Client: The target is the chemotaxis phosphatase CheX-like domain-containing protein: MIPLTQNEILDILDCSMQEITNRMARIYPCKQDSSPSGDVCTVFTTFEGGYHADLTLYMDTALLTRLTQTVTQSETVSPKDIEDFTKEYFNVICGHIVARLFQTAHISSRFCIPRFYPGLHPPENADNTGSFYCVLSYVSGSNERAQLIHQLPPKKPNKGVSNYGEKDHDRG

The starting minibinder is: MAEFFFFNFRFLKRLLSKSEPSPEELFKRFREIVEEAERRDDKDDEWFFPAIEEFYEEFLDALEEMRERKERRR

Co-folded model of the target and the binder:
């Protein structure tokens, strides 16, 4: 069993984001250093086990709407439909992450059922100045934005996990 | 606090209504994997994680096939 570096973890997260979004909806987000702005939704989960982190997805409501319409093959979707789809969508992403962590490094981990929040919901440890954040930012071909925020909890050192770079919550 | 449980996939099951294998067959296999993992009390990761990986690959293949089939009708 070989410990993963921060970059290898980010590659697994990115691969899961891209693969699920591509395969479910044929939407191909590009990595770009930009933040969702305006009307967004938040979905959150916690991983435990060999990978212990909080994972937060911010996504423009316009992108979630388009994803929901595409996958359900419906032109009209309600806010409830978007909420239900987003939780299923993020659940599939997280399931793919746990499978890839084990396949790549034999890291056994699990995650909570995703929680959905309309609007921008700050990470629960946002006031923790010792927290480490890593951010994957995406832009769609229609200028819709998403961010996946990986946050390491402030706990005793874990074997096989190197320190992550520390950054402000908001990065331009 | 971590609950090792995958959501019931209400919307995604609709997309698979005519797939082969059927959504009933796919999610029956998923339930069997989860139930077996619960019986083993998480002692056999070498069995569990490859089984979950295989399920996700089959599930994603089915979703992609259903989308391609619908596109051919348009």
């Amino acid at each position: 069993m070989i410990p993963l570096t921060q970059n290898e973890i980010l590659d697994i997260l990115d691969c899961s984001m891209q693969e699920i979004t591509n395969r479910m909806a044929r939407i191909y987000p590009c990595k770009q250093d930009s933040s969702p702005s305006g009307d967004v939704c938040t979905v959150f989960t916690t991983f435990e086990g060999g990978y212990h982190a909080d994972l937060t997805l911010y996504m423009d409501t316009a992108l979630l709407t388009r994803l929901t319409q595409t996958v359900t093959q419906s032109e009209t979707v309600s806010p409830k439909d978007i909420e239900d789809f987003t939780k299923e969508y993020f659940n599939v992403i997280c399931g793919h992450i746990v499978a890839r962590l084990f396949q790549t490094a034999h890291i056994s981990s699990r995650f909570c059922i995703p929680r959905f929040y309309p609007g921008l919901h700050p990470p629960e440890n946002a006031d923790n100045t010792g927290s480490f954040y890593c951010v994957l930012s995406y832009v769609s071909g229609s200028n819709e934005r998403a961010q996946l925020i990986h946050q390491l909890p402030p706990k005793k050192p874990n074997k096989g996990v190197s320190n992550y770079g520390e950054k402000d919550h908001d990065r331009g | 606090m971590a609950e090792f449980f995958f959501f019931n996939f209400r919307f995604l099951k609709r997309l698979l209504s005519k797939s082969e294998p059927s959504p009933e067959e796919l999610f029956k296999r998923f339930r069997e994997i989860v139930e077996e993992a619960e019986r083993r009390d998480d002692k056999d990761d070498e069995w569990f994680f490859p089984a979950i990986e295989e399920f996700y690959e089959e599930f994603l293949d089915a979703l992609e096939e259903m989308r391609e089939r619908k596109e051919r009708r348009r």

Consultant: All structures and binding outcomes here are computed predictions, not measurements.

Client: The first mutant changes binder glutamate 3 to arginine, phenylalanine 49 to tyrosine and glutamate 57 to aspartate. On the target, Glu3 grazes Phe111 through Ile113, Phe49 rests on Phe102 and Ser108, and Glu57 pairs with Arg23 near Glu19. Is it a better binder?

Consultant: Yes, it is predicted to be, and it becomes the baseline. Tyr49 adds target Val98 and a hydrogen bond to the Ser109 backbone. Asp57 keeps target Arg23 while avoiding the like charge of Glu19, and Arg3 grazes target Arg110. The added bond and reduced repulsion may both help, but no substitution is isolated.

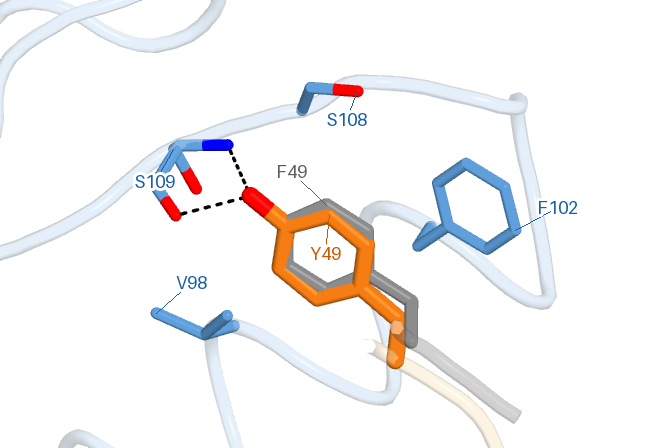
Phenylalanine 49 (old side chain, gray) to tyrosine (new, orange), with target Val98, Phe102, Ser108 and Ser109 (blue). Dashes in these pictures mark polar contacts in a single prediction; the description keeps to bonds found in a majority of the models.

Client: What follows from asparagine 8 to glutamine with leucine 12 to phenylalanine? Asn8 brushes target Glu88, and Leu12 lies against target Met24, Phe85 and Glu88.

Consultant: Predicted binding is about unchanged, so the baseline stays. Phe12 keeps the same partners, suggesting that extra bulk adds little.

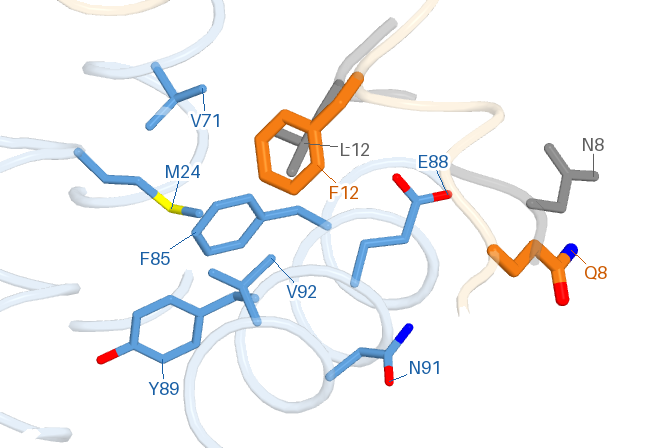
Leucine 12 to phenylalanine and asparagine 8 to glutamine, with target Met24, Phe85, Glu88 and Asn91.

Client: What does tyrosine 49 to asparagine do? That ring sits on target Val98, Phe102 and Ser108.

Consultant: It greatly weakens predicted binding. No reliable pose emerges, but a small polar side chain probably cannot cover this largely hydrophobic patch.

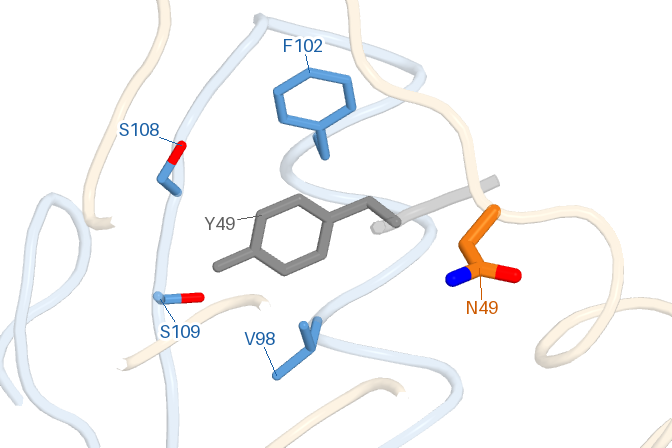
Tyrosine 49 to asparagine, laid onto the baseline pose, with target Val98, Phe102 and Ser108.

Client: How does tyrosine 49 to arginine, on that same patch, change affinity?

Consultant: Expected affinity falls sharply, and the pose shifts. Arg49 reaches target Phe102 and hydrogen-bonds to Ser108, but loses Val98 and the Ser109 bond. Length apparently cannot replace a ring.

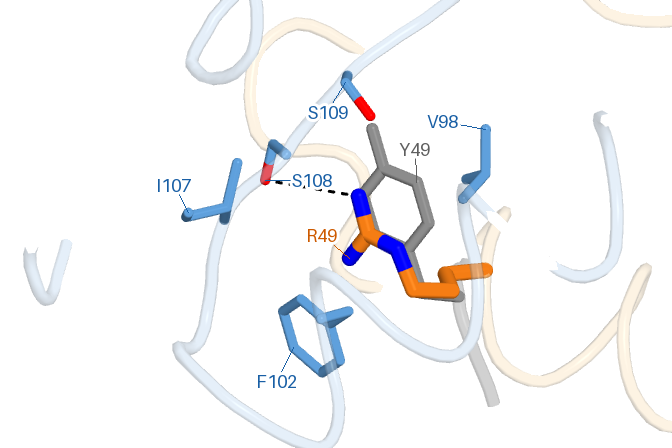
Tyrosine 49 to arginine, with target Val98, Phe102, Ser108 and Ser109.

Client: Binder Phe11 nestles among target Thr68, Thr72, Asp81, Asp84 and Phe85. True or false: phenylalanine 11 to tyrosine binds less well.

Consultant: True, as modelled. Tyr11 hydrogen-bonds to target Asp81 but leaves Thr68 and Phe85, so accommodating the hydroxyl probably costs packing.

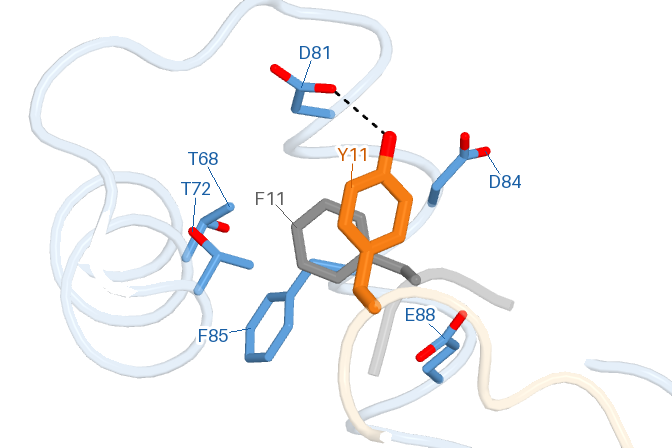
Phenylalanine 11 to tyrosine, with target Thr68, Thr72, Asp81 and Phe85.

Client: Binder Phe9 touches target Glu88, Asn91 and Val92. Does phenylalanine 9 to alanine make a better binder?

Consultant: No, a poorer one is predicted. Ala9 has no stable contact, and binder Arg10 and Phe11 lose backbone hydrogen bonds to target Glu88. The ring may brace this stretch.

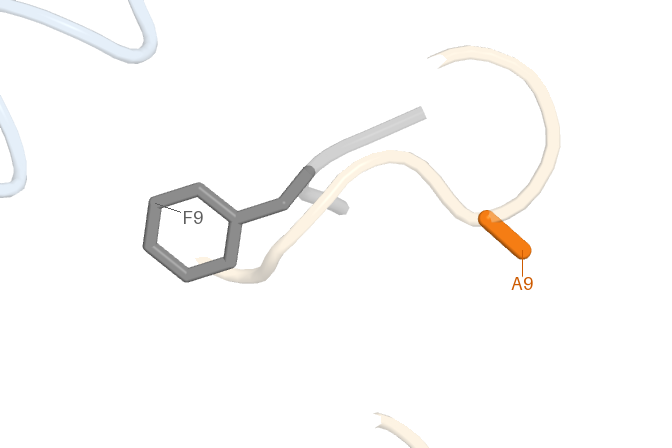
Phenylalanine 9 to alanine, with the old binder laid onto the new pose and no target residue near enough to draw.

Client: What is the consequence of aspartate 42 to glycine with tyrosine 56 to isoleucine? Asp42 skims target Asp170, and Tyr56 covers target Val92 and Gly95.

Consultant: Predicted binding becomes stronger, making this the baseline. Ile56 meets target Gly95 and His96, while Gly42 has no lasting contact. A compact hydrophobe may fit better, or glycine may relax the loop.

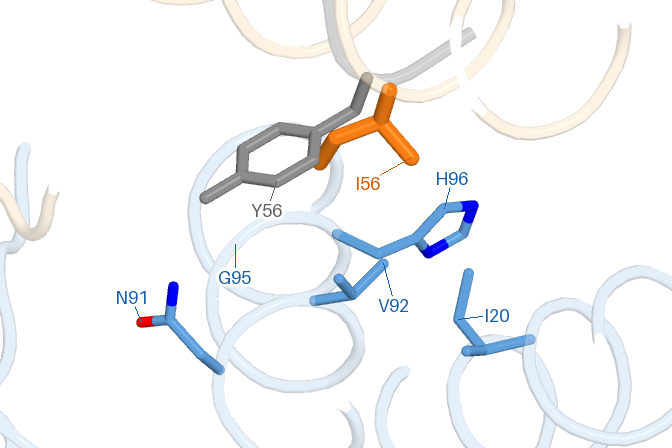
Tyrosine 56 to isoleucine, with target Val92, Gly95 and His96.

Client: What does isoleucine 52 to valine do? Ile52 only just reaches target Gly95.

Consultant: Nothing notable; computed binding holds steady. Val52 makes the same faint contact, so the lost carbon seems dispensable.

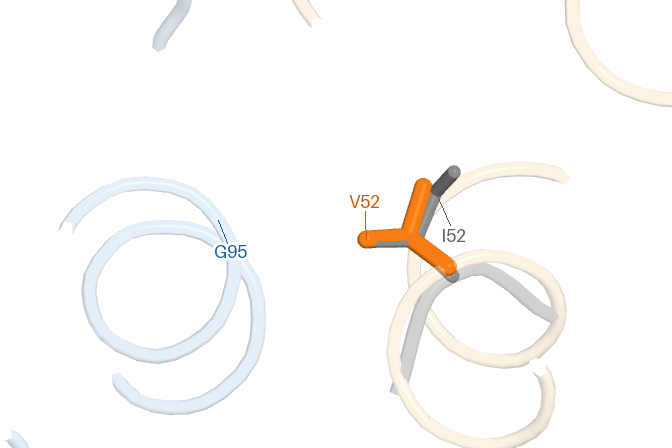
Isoleucine 52 to valine, with target Gly95.

Client: How do phenylalanine 5 to tyrosine, serine 19 to methionine and glutamate 53 to aspartate change affinity? Phe5 contacts target Asn91 and Phe111, Ser19 has no regular partner, and Glu53 meets target Ala99.

Consultant: Expected affinity stays about level. Tyr5 moves to hydrogen-bond with target Arg110, while Met19 and Asp53 graze target Gln73 and Ala99, respectively. Gains and losses may cancel.

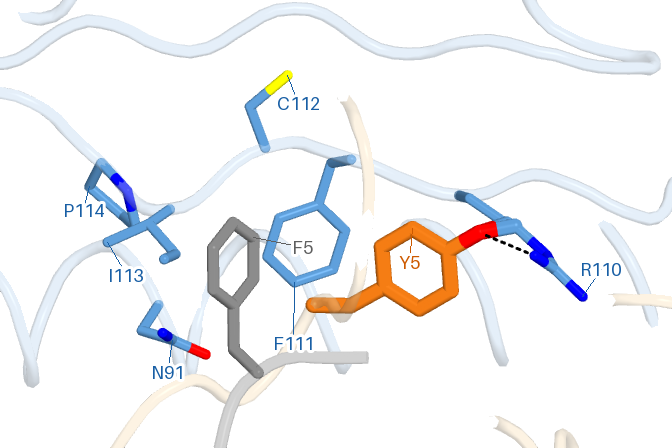
Phenylalanine 5 to tyrosine, with target Asn91, Arg110 and Phe111.

Client: Binder Phe48 has no consistent target contact. True or false: phenylalanine 48 to glutamate binds less well.

Consultant: False; it is predicted to bind about as well. Glu48 forms a salt bridge with target Arg110, perhaps too exposed to water to add much.

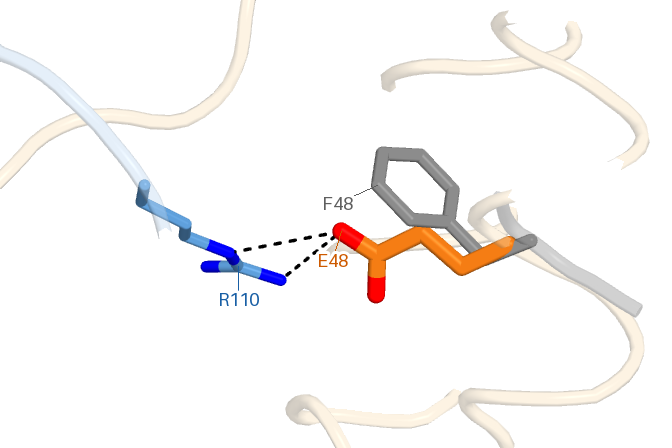
Phenylalanine 48 to glutamate, with target Arg110.

Client: Is a mutant with phenylalanine 5 to histidine, isoleucine 52 to tyrosine and leucine 60 to methionine better? On the target, Phe5 meets Asn91 and Phe111, Ile52 brushes Gly95, and Leu60 rests on Arg23 and Met24.

Consultant: No, its modelled binding is poorer. His5 moves to target Cys112 and Ile113, Tyr52 covers target Gly95, Val98 and Ala99, and Met60 adds target Ile20. These contacts do not readily explain the decline.

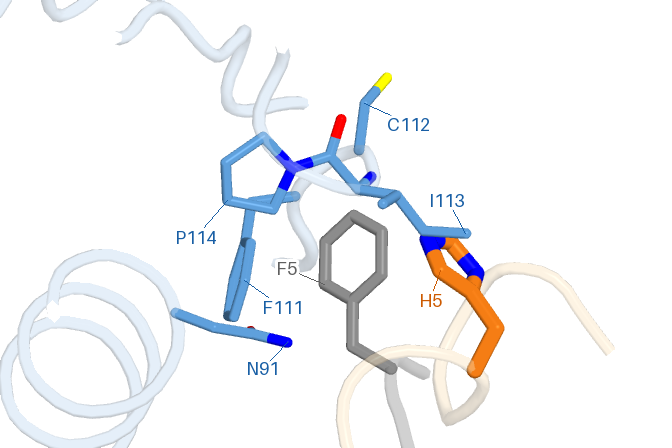
Phenylalanine 5 to histidine, with target Asn91, Phe111, Cys112 and Ile113.

Client: What follows from phenylalanine 11 to leucine with leucine 60 to glutamate? Here Phe11 lies on target Phe85 and Glu88, and Leu60 on target Arg23 and Met24.

Consultant: Predicted binding becomes far weaker, with no trustworthy pose. Losing the ring, placing a charge against target Met24, or both could be responsible.

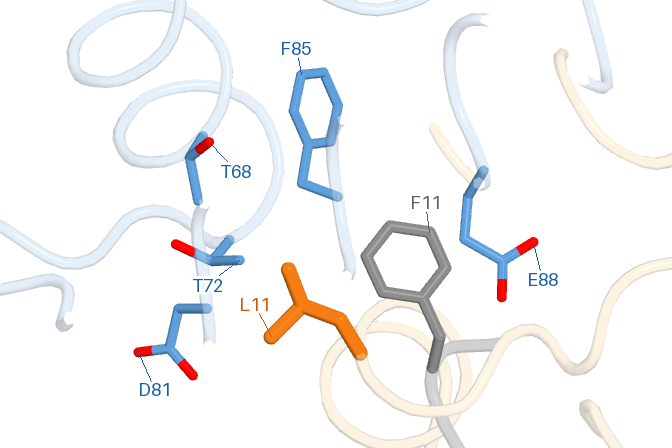
Phenylalanine 11 to leucine, with target Thr68, Thr72, Phe85 and Glu88.

Client: What does aspartate 61 to serine do? Asp61 forms a salt bridge with target Arg23.

Consultant: Computed binding holds steady. Ser61 hydrogen-bonds to that arginine and binder Glu64 picks up a salt bridge to it, which may compensate.

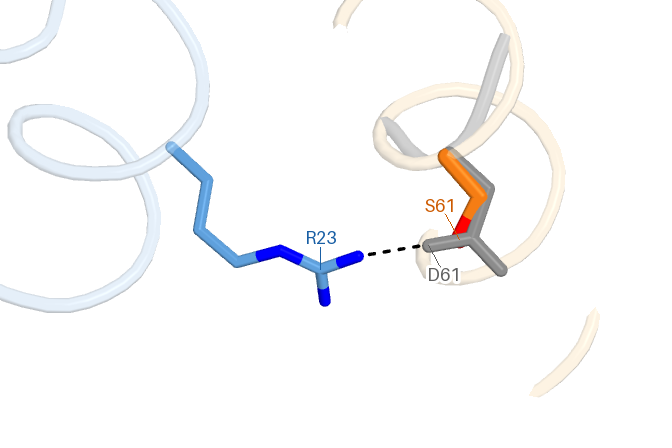
Aspartate 61 to serine, with target Arg23.

Client: How do arginine 3 to valine and phenylalanine 5 to valine change affinity? Arg3 skims target Arg110 and Phe111, and Phe5 contacts target Asn91 and Phe111.

Consultant: Expected affinity is about unchanged, so the baseline stays. Val3 skims the same pair and Val5 retains target Phe111, suggesting a smaller hydrophobe suffices there.

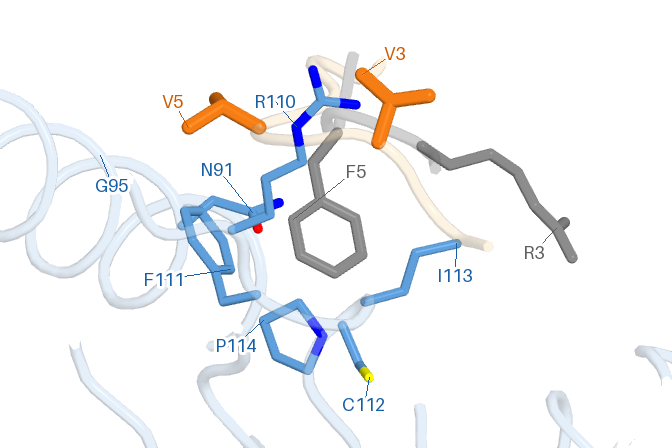
Phenylalanine 5 and arginine 3 to valine, with target Asn91, Arg110 and Phe111.

Client: Binder Asp45 touches target Phe102 and hydrogen-bonds to Ser108. True or false: aspartate 45 to proline binds less well.

Consultant: False; it is predicted to bind far better and becomes the baseline. Pro45 keeps target Phe102 without the hydrogen bond, while binder Ala2 and Phe4 gain target Glu48 and Ser109, respectively. Proline may steady the start of the third helix and suit the aromatic neighbour better than a charge does.

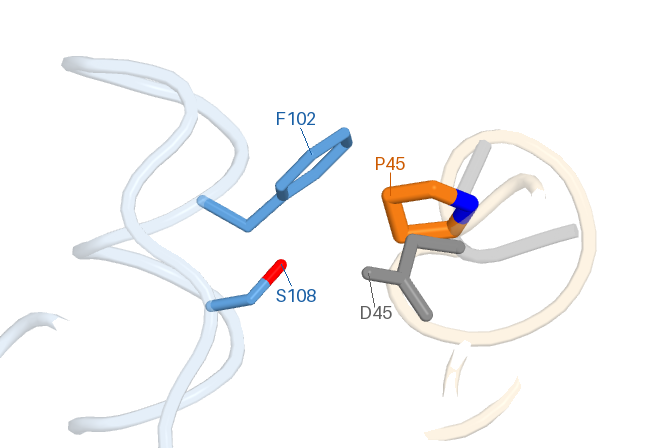
Aspartate 45 to proline, with target Phe102 and Ser108.

Client: Is phenylalanine 4 to methionine with phenylalanine 48 to glutamate better? Loop residue Phe4 lies on target Ser109 and Arg110, while Phe48 has no steady partner.

Consultant: No, predicted binding is poorer. Met4 makes only glancing contacts, binder Glu48 finds no partner, and binder Glu38 loses its bridge to target Arg110. The position 48 substitution is neutral on the previous baseline, which points tentatively to losing Phe4.

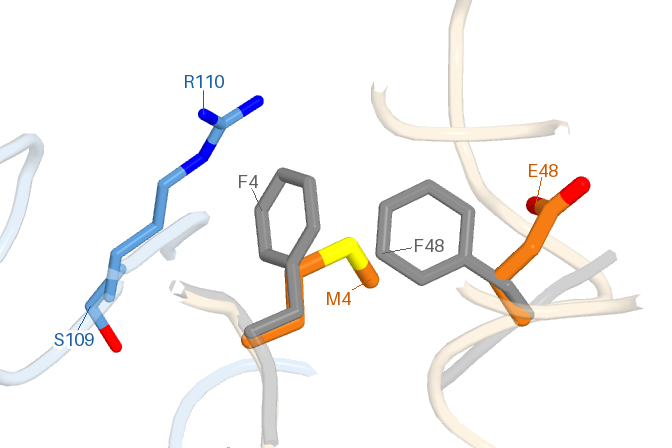
Phenylalanine 4 to methionine and phenylalanine 48 to glutamate, with target Ser109 and Arg110.

Client: What results from phenylalanine 4 to methionine, asparagine 8 to serine and glutamate 53 to aspartate? On the target, Phe4 covers Ser109 and Arg110, Asn8 brushes Glu88 and Ile113, and Glu53 pairs with Arg100.

Consultant: Modelled binding becomes much weaker. Met4 moves to target Ile113, Ser8 stays marginal, Asp53 trades the salt bridge for target Ala99, and binder Ala2 loses its packing. A displaced loop and a shorter acid may both contribute.

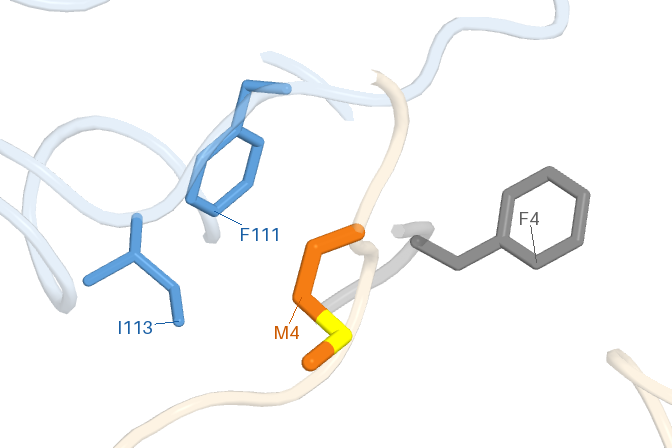
Phenylalanine 4 to methionine, with the old binder laid onto the new pose beside target Phe111 and Ile113.

Client: Which design is best overall?

Consultant: The one carrying Arg3, Gly42, Pro45, Tyr49, Ile56 and Asp57, predicted to bind far better than the start, with a confidently modelled interface: MARFFFFNFRFLKRLLSKSEPSPEELFKRFREIVEEAERRDGKDPEWFYPAIEEFIDEFLDALEEMRERKERRR

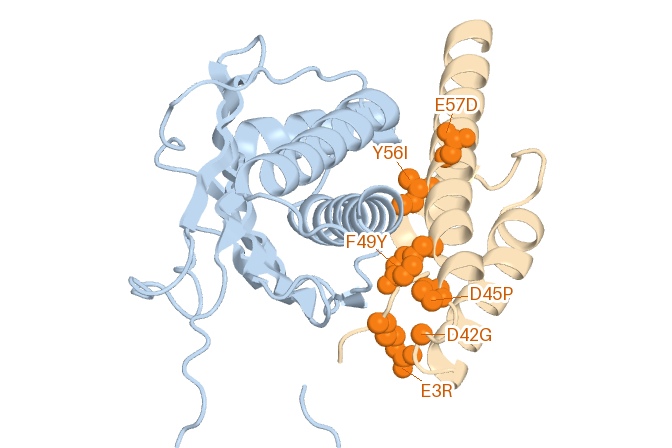
The final complex, with the target pale blue, the binder pale orange and substituted side chains as orange spheres.

Client: What does this target want from a binder?

Consultant: The predictions favor aromatic anchors: tyrosine at 49 against target Val98, Phe102 and Ser108, and phenylalanine at 11 against target Thr68 and Phe85, at 9 by target Glu88 and Val92, and probably at 4 on target Ser109 and Arg110.

Along the third helix they favor proline at 45 and, less certainly, isoleucine at 56 and leucine at 60, with acidic residues facing target Arg23, Arg26 and Arg100. Binder positions 3, 5, 12, 52 and 61 tolerate some substitutions.

They disfavor asparagine or arginine at 49, alanine at 9 and a hydroxyl on the ring at 11. Avoid trading an anchor's packing for a polar contact, since a new hydrogen bond or salt bridge does not by itself ensure stronger predicted binding.